# Minibinder design against glucuronate isomerase

The target is glucuronate isomerase.

Target sequence: MEKVILPFCQESGRPLALMIGVKKLVNPALRLAGDSVGKSRIETVENLCAAYPENKFLVTFLSRENQHELCVAARKFGNLLPFGCWWFLNTPGMIREITGMRLELLGLSFIPQHSDARVLDQLVYKWDHSRKEVAQVLTEKYEDLAATGWQLPEDAIRQDVERLFFRNFQEFLGVSL

Starting binder: MSRLEVIRKNLEEYMGDDSEILFIMVEGDDPDDDGEYTVWIIFINPNTGKLKALEFIFYDDGGVDVDVYDLNN

Co-folded model of the target and the binder:
């Protein structure tokens, strides 16, 4: 796909979004429902980011095990932005774990997209209910931190949420929506 | 026809001159040019705000499925 897709990304100046980690047909008897999670190689993403520094990459892994190393890679490559909690990661427990990890390692430099609709929904649709669900999970995370004596003003939290849902993606694309 | 030429032909047919690409999305692990992967190309008409996607499902036997979607009808 590299020699097929990257020419279009380069011609348009637009990012390439990668959705990685489906293991196909682990149970063929279930047909379409027989797909599962595969542990993927972070080197695939690292090698693309290093080889194509002028290209911008959005990456989501399906495997929980890839989440920490993706955050580390995103600290090392300015052209890499993690996004979303995809499919089997779209659960309250996984969203809290992954969002907390991203906040600690990346600050606000990620896209928290959390819905059946992928990163498309954040850019091309205003997804009020998905935005509210992610904000609720982030609020619960901030409340947990506040219980340890840490305090944030309400307006700072609102600005963080707006940056996560809209501004990071707009800035990464170089556009104003 | 190469996969690149398949993409270009369908972009010319469905996107036209009055739209621009927003981003490209691929579902796949490995950059195998002849492998099985899905490509989404998202484009917008900036005058109307209409958003569309082309979906290309490339099969490792050389087959391809192409579909077009309206994203904000």
């Amino acid at each position: 796909m590299e020699k097929v897709i990257l020419p279009f990304c380069q011609e348009s100046g637009r990012p390439l979004a990668l959705m990685i980690g489906v293991k196909k047909l682990v149970n063929p008897a279930l047909r379409l429902a027989g797909d599962s999670v595969g542990k993927s190689r972070i080197e695939t993403v690292e090698n693309l980011c290093a080889a194509y520094p002028e290209n911008k990459f959005l990456v989501t892994f399906l495997s929980r095990e890839n989440q920490h190393e993706l955050c580390v890679a995103a600290r090392k490559f300015g052209n890499l932005l993690p996004f979303g909690c995809w499919w089997f990661l779209n659960t309250p427990g996984m969203i809290r774990e992954i969002t907390g990890m991203r906040l600690e390692l990346l600050g606000l430099s990620f896209i928290p997209q959390h819905s059946d609709a992928r990163v498309l929904d954040q850019l091309v649709y205003k997804w009020d209910h998905s935005r509210k669900e992610v904000a609720q999970v982030l609020t619960e995370k901030y409340e947990d931190l506040a219980a340890t004596g840490w305090q944030l003003p309400e307006d700072a939290i609102r600005q963080d949420v707006e940056r996560l849902f809209f501004r990071n993606f707009q800035e990464f694309l170089g556009v104003s929506l | 026809m190469s996969r690149l030429e398949v993409i270009r032909k369908n972009l010319e047919e469905y996107m036209g001159d009055d739209s621009e690409i927003l981003f490209i999305m691929v579902e796949g692990d490995d950059p195998d040019d002849d492998g099985e992967y899905t490509v989404w190309i998202i484009f917008i008409n900036p005058n109307t705000g209409k958003l569309k996607a082309l979906e290309f499902i490339f099969y490792d036997d050389g087959g391809v499925d192409v579909d077009v979607y309206d994203l904000n009808n």

All structures and outcomes here are computed predictions, not experimental measurements.

## 1. I21H

If I21H is made, the binder is predicted to bind worse. In the binder's first strand, Ile21 rests against target Ser12 and Arg14. Histidine keeps the backbone hydrogen bond to Arg14 but trades that packing for contact with target Phe8. The polar ring may suit this spot less well, and Ile21 stays.

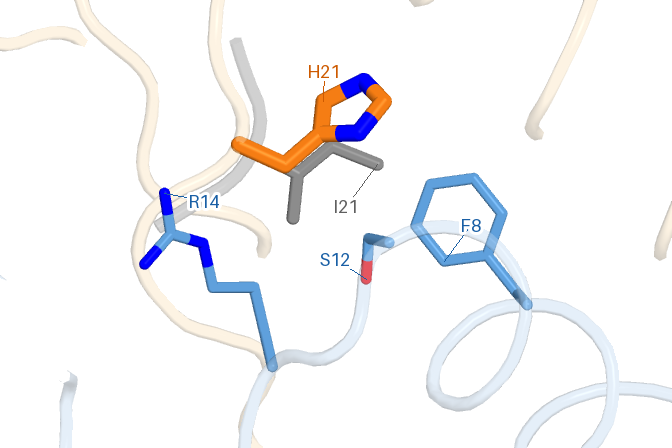
I21H near target Phe8, Ser12 and Arg14, with the old side chain gray, the new one orange and target residues blue. Throughout, dashed lines are the polar contacts of just the one model drawn; the description keeps to bonds found in a majority of the models.

## 2. I7L

For I7L, predicted binding is higher. Both side chains reach from the binder's first helix to target Phe8. Elsewhere, binder Asp33 gains a hydrogen bond to the backbone of target Val4, while several contacts with target Met1 disappear. The contacts give no clear cause, though leucine generally suits a helix better than the β-branched isoleucine. This mutant becomes the best design so far.

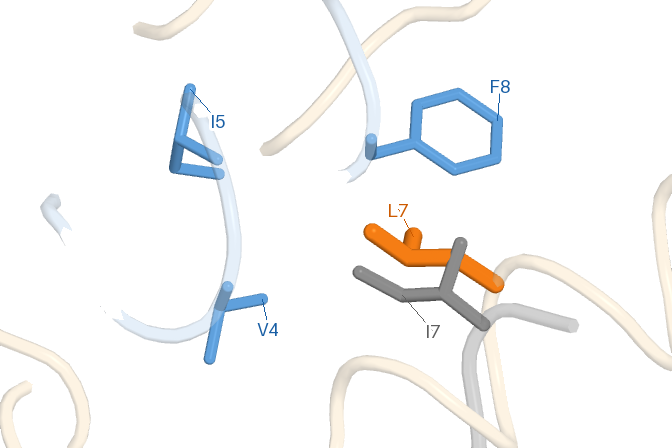
I7L near target Val4, Ile5 and Phe8.

## 3. R3K+D70Q

As for R3K+D70Q, the modelled binder ends up binding far worse. In the first helix, lysine keeps arginine's contact with target Val4. In the fourth strand, glutamine loses aspartate's faint contact with target Arg118. Binder Asp33 also lets go of target Lys3, and binder Ile21 of target Ser12. This mutant cannot separate the two changes, and both are dropped.

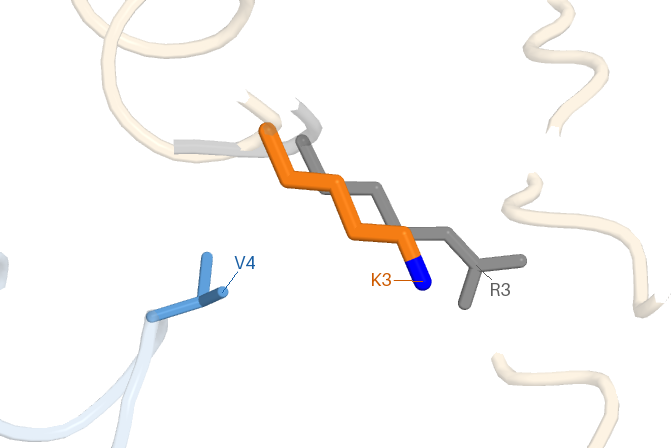
R3K beside target Val4.

## 4. D33W

D33W makes little difference to predicted binding. Asp33, in a binder loop, hydrogen-bonds to the backbone of target Met1, Lys3 and Val4. Tryptophan gives up those bonds and lies against target Met1 and Ile20, while binder Gly28 gains a backbone hydrogen bond with target Gly21. Gains and losses may roughly cancel, and Asp33 stays.

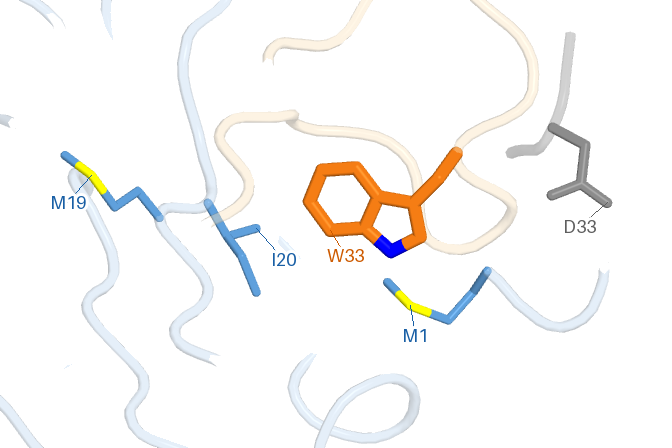
D33W near target Met1, Met19 and Ile20, with the old binder overlaid on the new pose.

## 5. R3M

If R3M is made, the binder is expected to bind far worse. Methionine still touches target Val4, but binder Asp33 loses target Lys3 and binder Met25 loses target Val119. Nonpolar contact with Val4 seems to be only part of what arginine provides, so its charged tip may matter. The change is discarded.

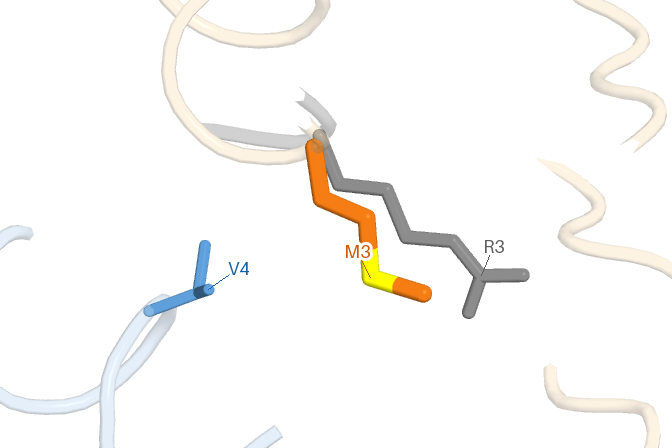
R3M beside target Val4.

## 6. L4I

For L4I, computed binding is lower. Leu4, in the binder's first helix, spans target Pro7 and Phe8, whereas isoleucine reaches only Phe8. Branching next to the backbone may fit this helical contact less well, although other contacts shift too. Leu4 stays.

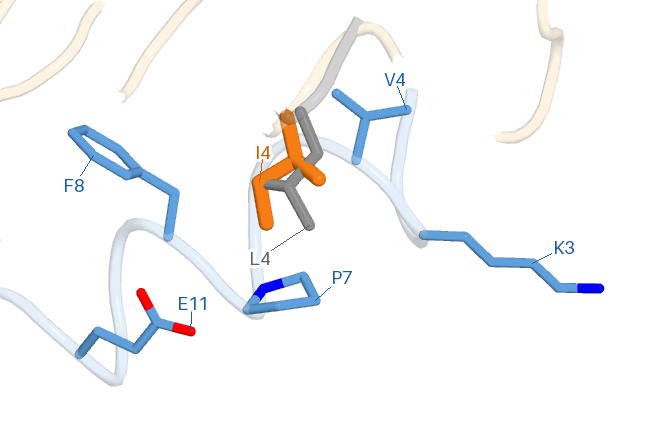
L4I near target Val4, Pro7, Phe8 and Glu11.

## 7. R3W+D29N

With R3W+D29N, the binder ends up far worse in predicted binding. Tryptophan only grazes target Val4, and binder Leu4 and Leu7 both lose target Phe8, suggesting that the bulky ring displaces the helix. Binder loop position 29 makes only marginal contacts as either aspartate or asparagine. Neither change is isolated, and neither is kept.

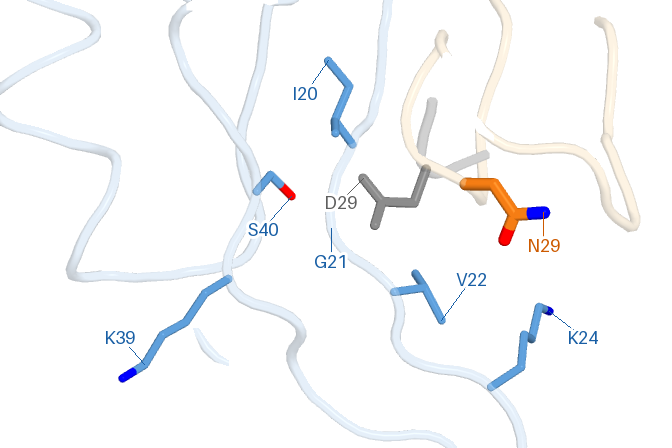
D29N near target Ile20, Gly21, Val22, Lys24 and Ser40.

## 8. W40Y+G63D

The pair W40Y+G63D is predicted to help binding. In the binder's second strand, Trp40 has no lasting contact with the target, but the smaller tyrosine meets target Leu120. Binder Phe23 also picks up target Phe169. Position 63, in the binder's fourth strand, makes no consistent contact before or after. Added nonpolar packing is a plausible cause, but an indirect effect of G63D cannot be excluded. Both changes enter the best design so far.

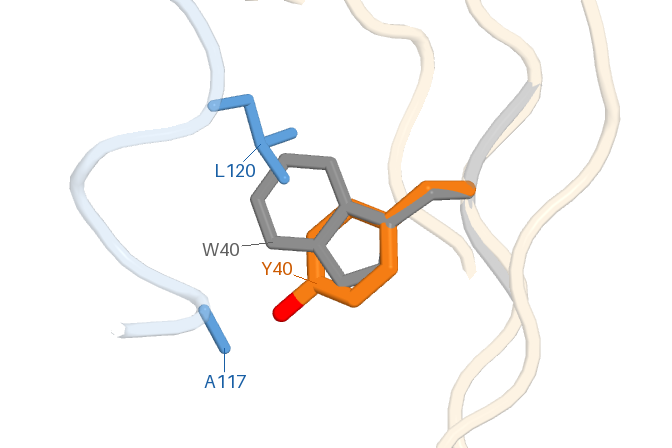
W40Y near target Ala117 and Leu120.

## 9. I24F+G49F

If I24F+G49F is made, predicted binding is far worse. Ile24, in the binder's first strand, sits against target Phe8, Cys9 and Leu16. Phenylalanine preserves the backbone pairing with target Pro15 and Ala17, but leaves Leu16 and spreads to target Ile5, Ser12 and Arg14, perhaps because the ring is too large for the original space. In the binder's third strand, position 49 loses a glancing contact with target Tyr125, and Leu51 loses target Val124. Either change could be responsible, and both are dropped.

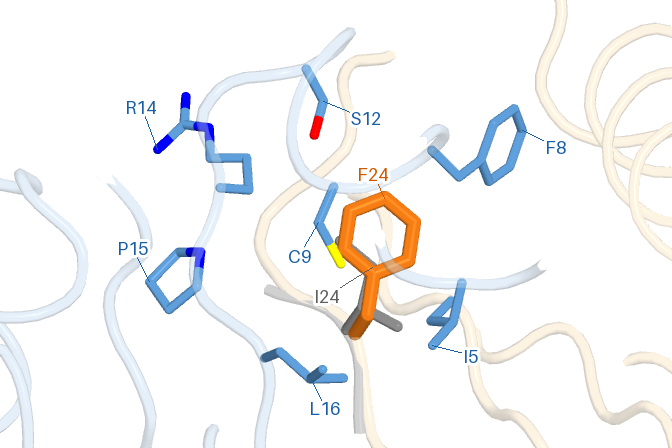
I24F among target Ile5, Phe8, Cys9, Ser12, Arg14 and Leu16.

## 10. R3E

For R3E, predicted binding is much lower. Glutamate still meets target Val4, but binder Leu4 loses target Phe8 and binder Asp33 no longer rests against target Lys3. Reversing the charge may be unfavorable beside a target helix that carries Glu2 and Glu11, though binder Arg3 shows no salt bridge to either. Arg3 stays.

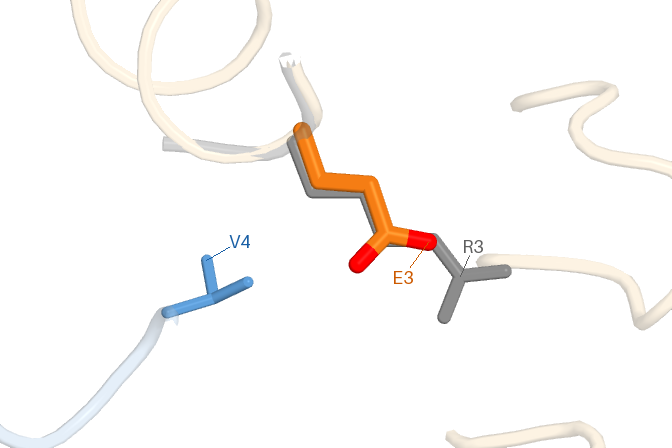
R3E beside target Val4.

## 11. R3K

As for R3K alone, the modelled binder ends up binding worse. Contact with target Val4 persists and binder Val39 gains target Ile5, so the contacts do not explain the decline. Lysine costs less than methionine or glutamate does, which suggests that positive charge helps and that arginine's shape or hydrogen bonding adds something more. The change is not kept.

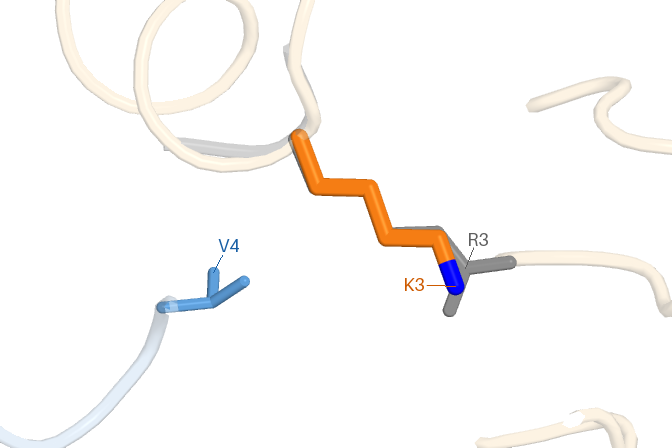
R3K beside target Val4.

## 12. G28V+D29E

The pair G28V+D29E helps binding in the prediction. At the end of the binder's first strand, valine keeps glycine's backbone hydrogen bond with target Met19 and also bonds with target Gly21. Where binder Asp29 leans on target Ile20, Glu29 pairs its backbone with Gly21 and lies along target Val22 and Lys23. Further along the loop, binder Pro31 meets target Ile20 and Thr44, and binder Asp32 forms a salt bridge with target Arg41.

Valine's preference for strands and glutamate's longer reach may together extend the pairing and reposition the loop. Both changes carry forward into the best design so far.

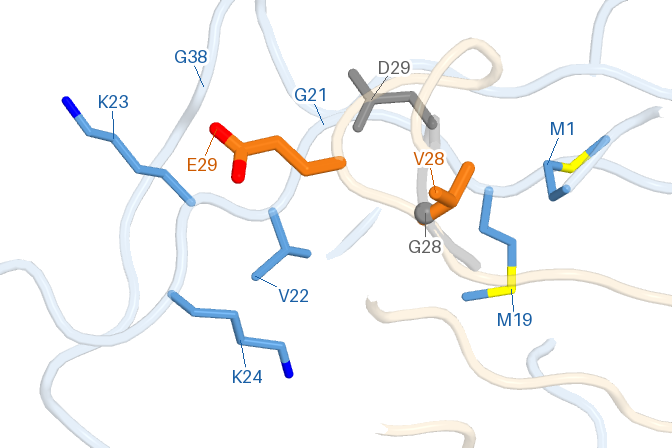
G28V+D29E near target Met19, Gly21, Val22 and Lys23, with the old binder overlaid on the new pose.

## 13. L7F

If L7F is made, the binder is expected to bind worse. Phenylalanine reaches target Val4 and Ile5 as well as Phe8, but binder Arg3 loses Val4 and binder Leu4 loses Phe8. The larger ring appears to gain contacts at the expense of its neighbors in the helix. Leu7 stays.

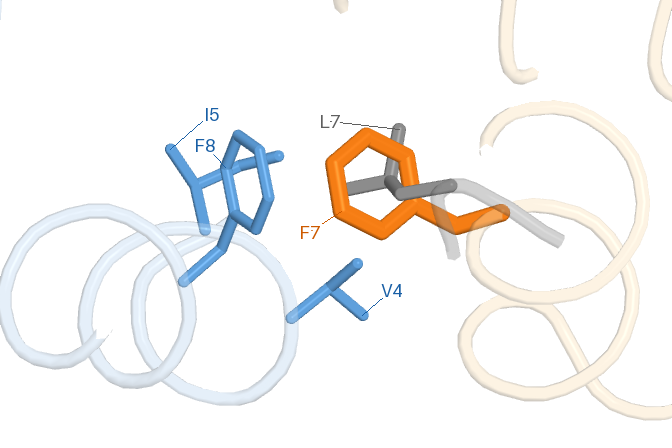
L7F near target Val4, Ile5 and Phe8.

## 14. L4M+E27D

For L4M+E27D, predicted binding is about steady. In the binder's helix, methionine touches target Val4 and Pro7 in place of Phe8. In its first strand, the shorter aspartate keeps target Trp86 but loses Met19. Both changes may be tolerated, or their effects may offset each other. Neither is carried forward.

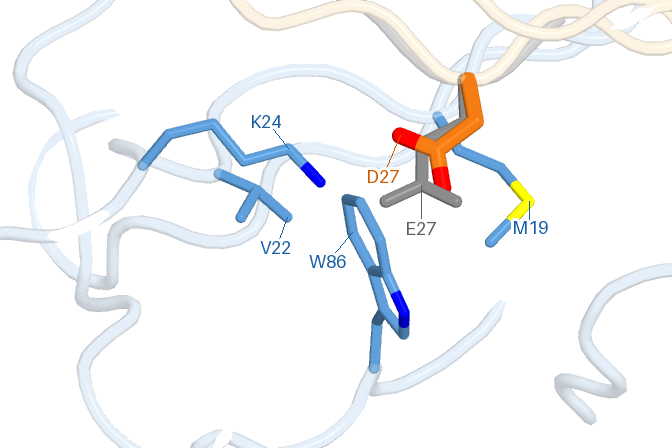
E27D near target Met19, Val22, Lys24 and Trp86.

## 15. L22I+P31R

With L22I+P31R, computed binding ends up far worse. In the binder's first strand, Ile22 lacks the backbone hydrogen bond that Leu22 makes to target Arg14. Its neighbors also lose packing, Ile21 with target Phe8 and Arg14, and Phe23 with target Pro15. In the binder's loop, Arg31 keeps target Thr44 but exchanges Ile20 for Leu48. A disturbed strand or the loss of proline's rigidity could each contribute, and both changes are dropped.

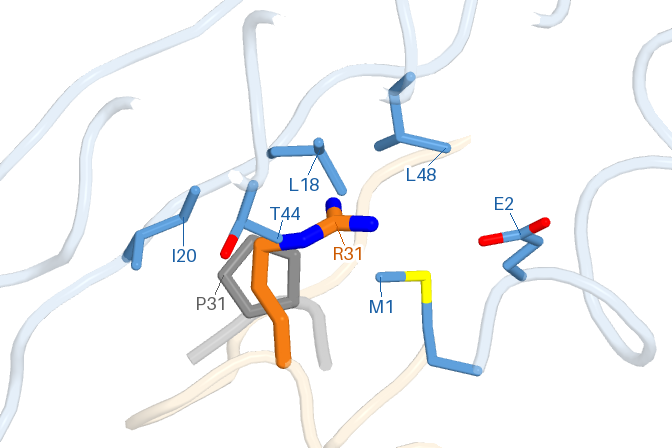
P31R near target Ile20, Thr44 and Leu48.

## 16. L7I+I21T

The pair L7I+I21T greatly hurts predicted binding. Beforehand, binder Leu7 and Ile21 both touch target Phe8, and Ile21 also holds target Arg14. The mutant cannot be placed reliably on the target, so its contacts are unknown. Undoing I7L while making position 21 smaller and more polar may weaken the cluster around Phe8 from both sides. Neither change is kept.

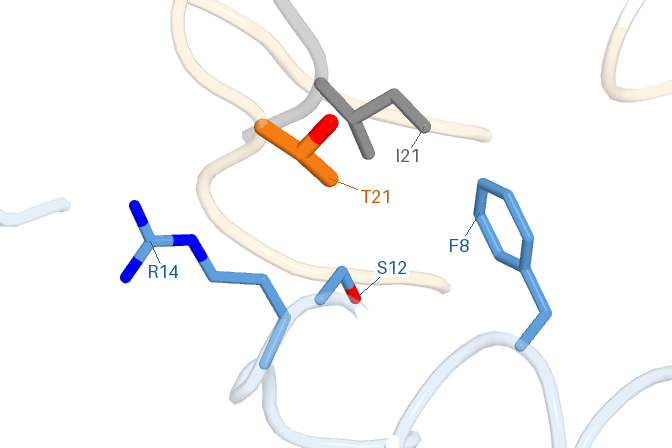
I21T near target Phe8, Ser12 and Arg14.

## The final design and what the target wants

The best design overall is mutant 12, which carries I7L+G28V+D29E+W40Y+G63D. It is predicted to bind far better than the starting binder, and its interface is modelled with confidence.

Final binder: MSRLEVLRKNLEEYMGDDSEILFIMVEVEDPDDDGEYTVYIIFINPNTGKLKALEFIFYDDGDVDVDVYDLNN

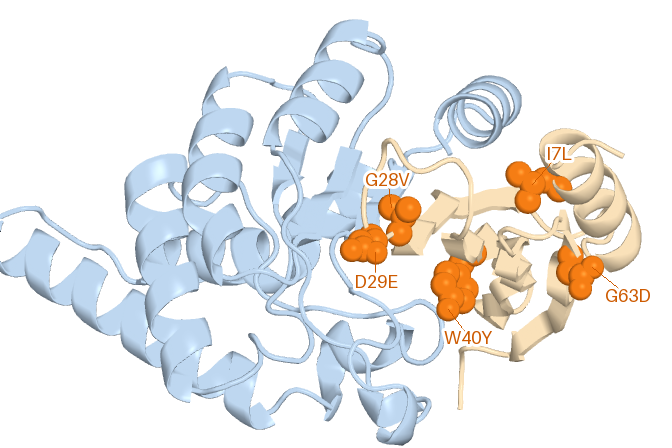
The final complex, with the target pale blue, the binder pale orange and side chains that differ from the start as orange spheres.

The predictions favor a binder whose residues 21 to 29 hydrogen-bond through their backbone along the target from Arg14 to Gly21. Nonpolar side chains line most of this stretch: binder Ile24 meets target Phe8, Cys9 and Leu16, while binder Phe23 reaches target Leu120, Phe169 and Leu173. Binder Val28 and Glu29, favored as a pair, extend the pairing, and the following loop reaches target Arg41 and Thr44. Binder Tyr40 and Asp63 are also favored together, though only the tyrosine touches the target, at Ala117 in the final model.

Around target Phe8, the predictions favor aliphatic side chains, with leucine at binder positions 4 and 7 and isoleucine at 21. Binder position 3 does best as arginine, for reasons its contact with target Val4 does not explain. Binder position 33 is more forgiving and accepts aspartate or tryptophan.

On the binder, the predictions argue against replacing Arg3, β-branching at positions 4 and 7, phenylalanine at 7 and histidine at 21. Threonine at 21, isoleucine at 22, phenylalanine at 24 and arginine at 31 are also suspect, though each is tested only alongside another change.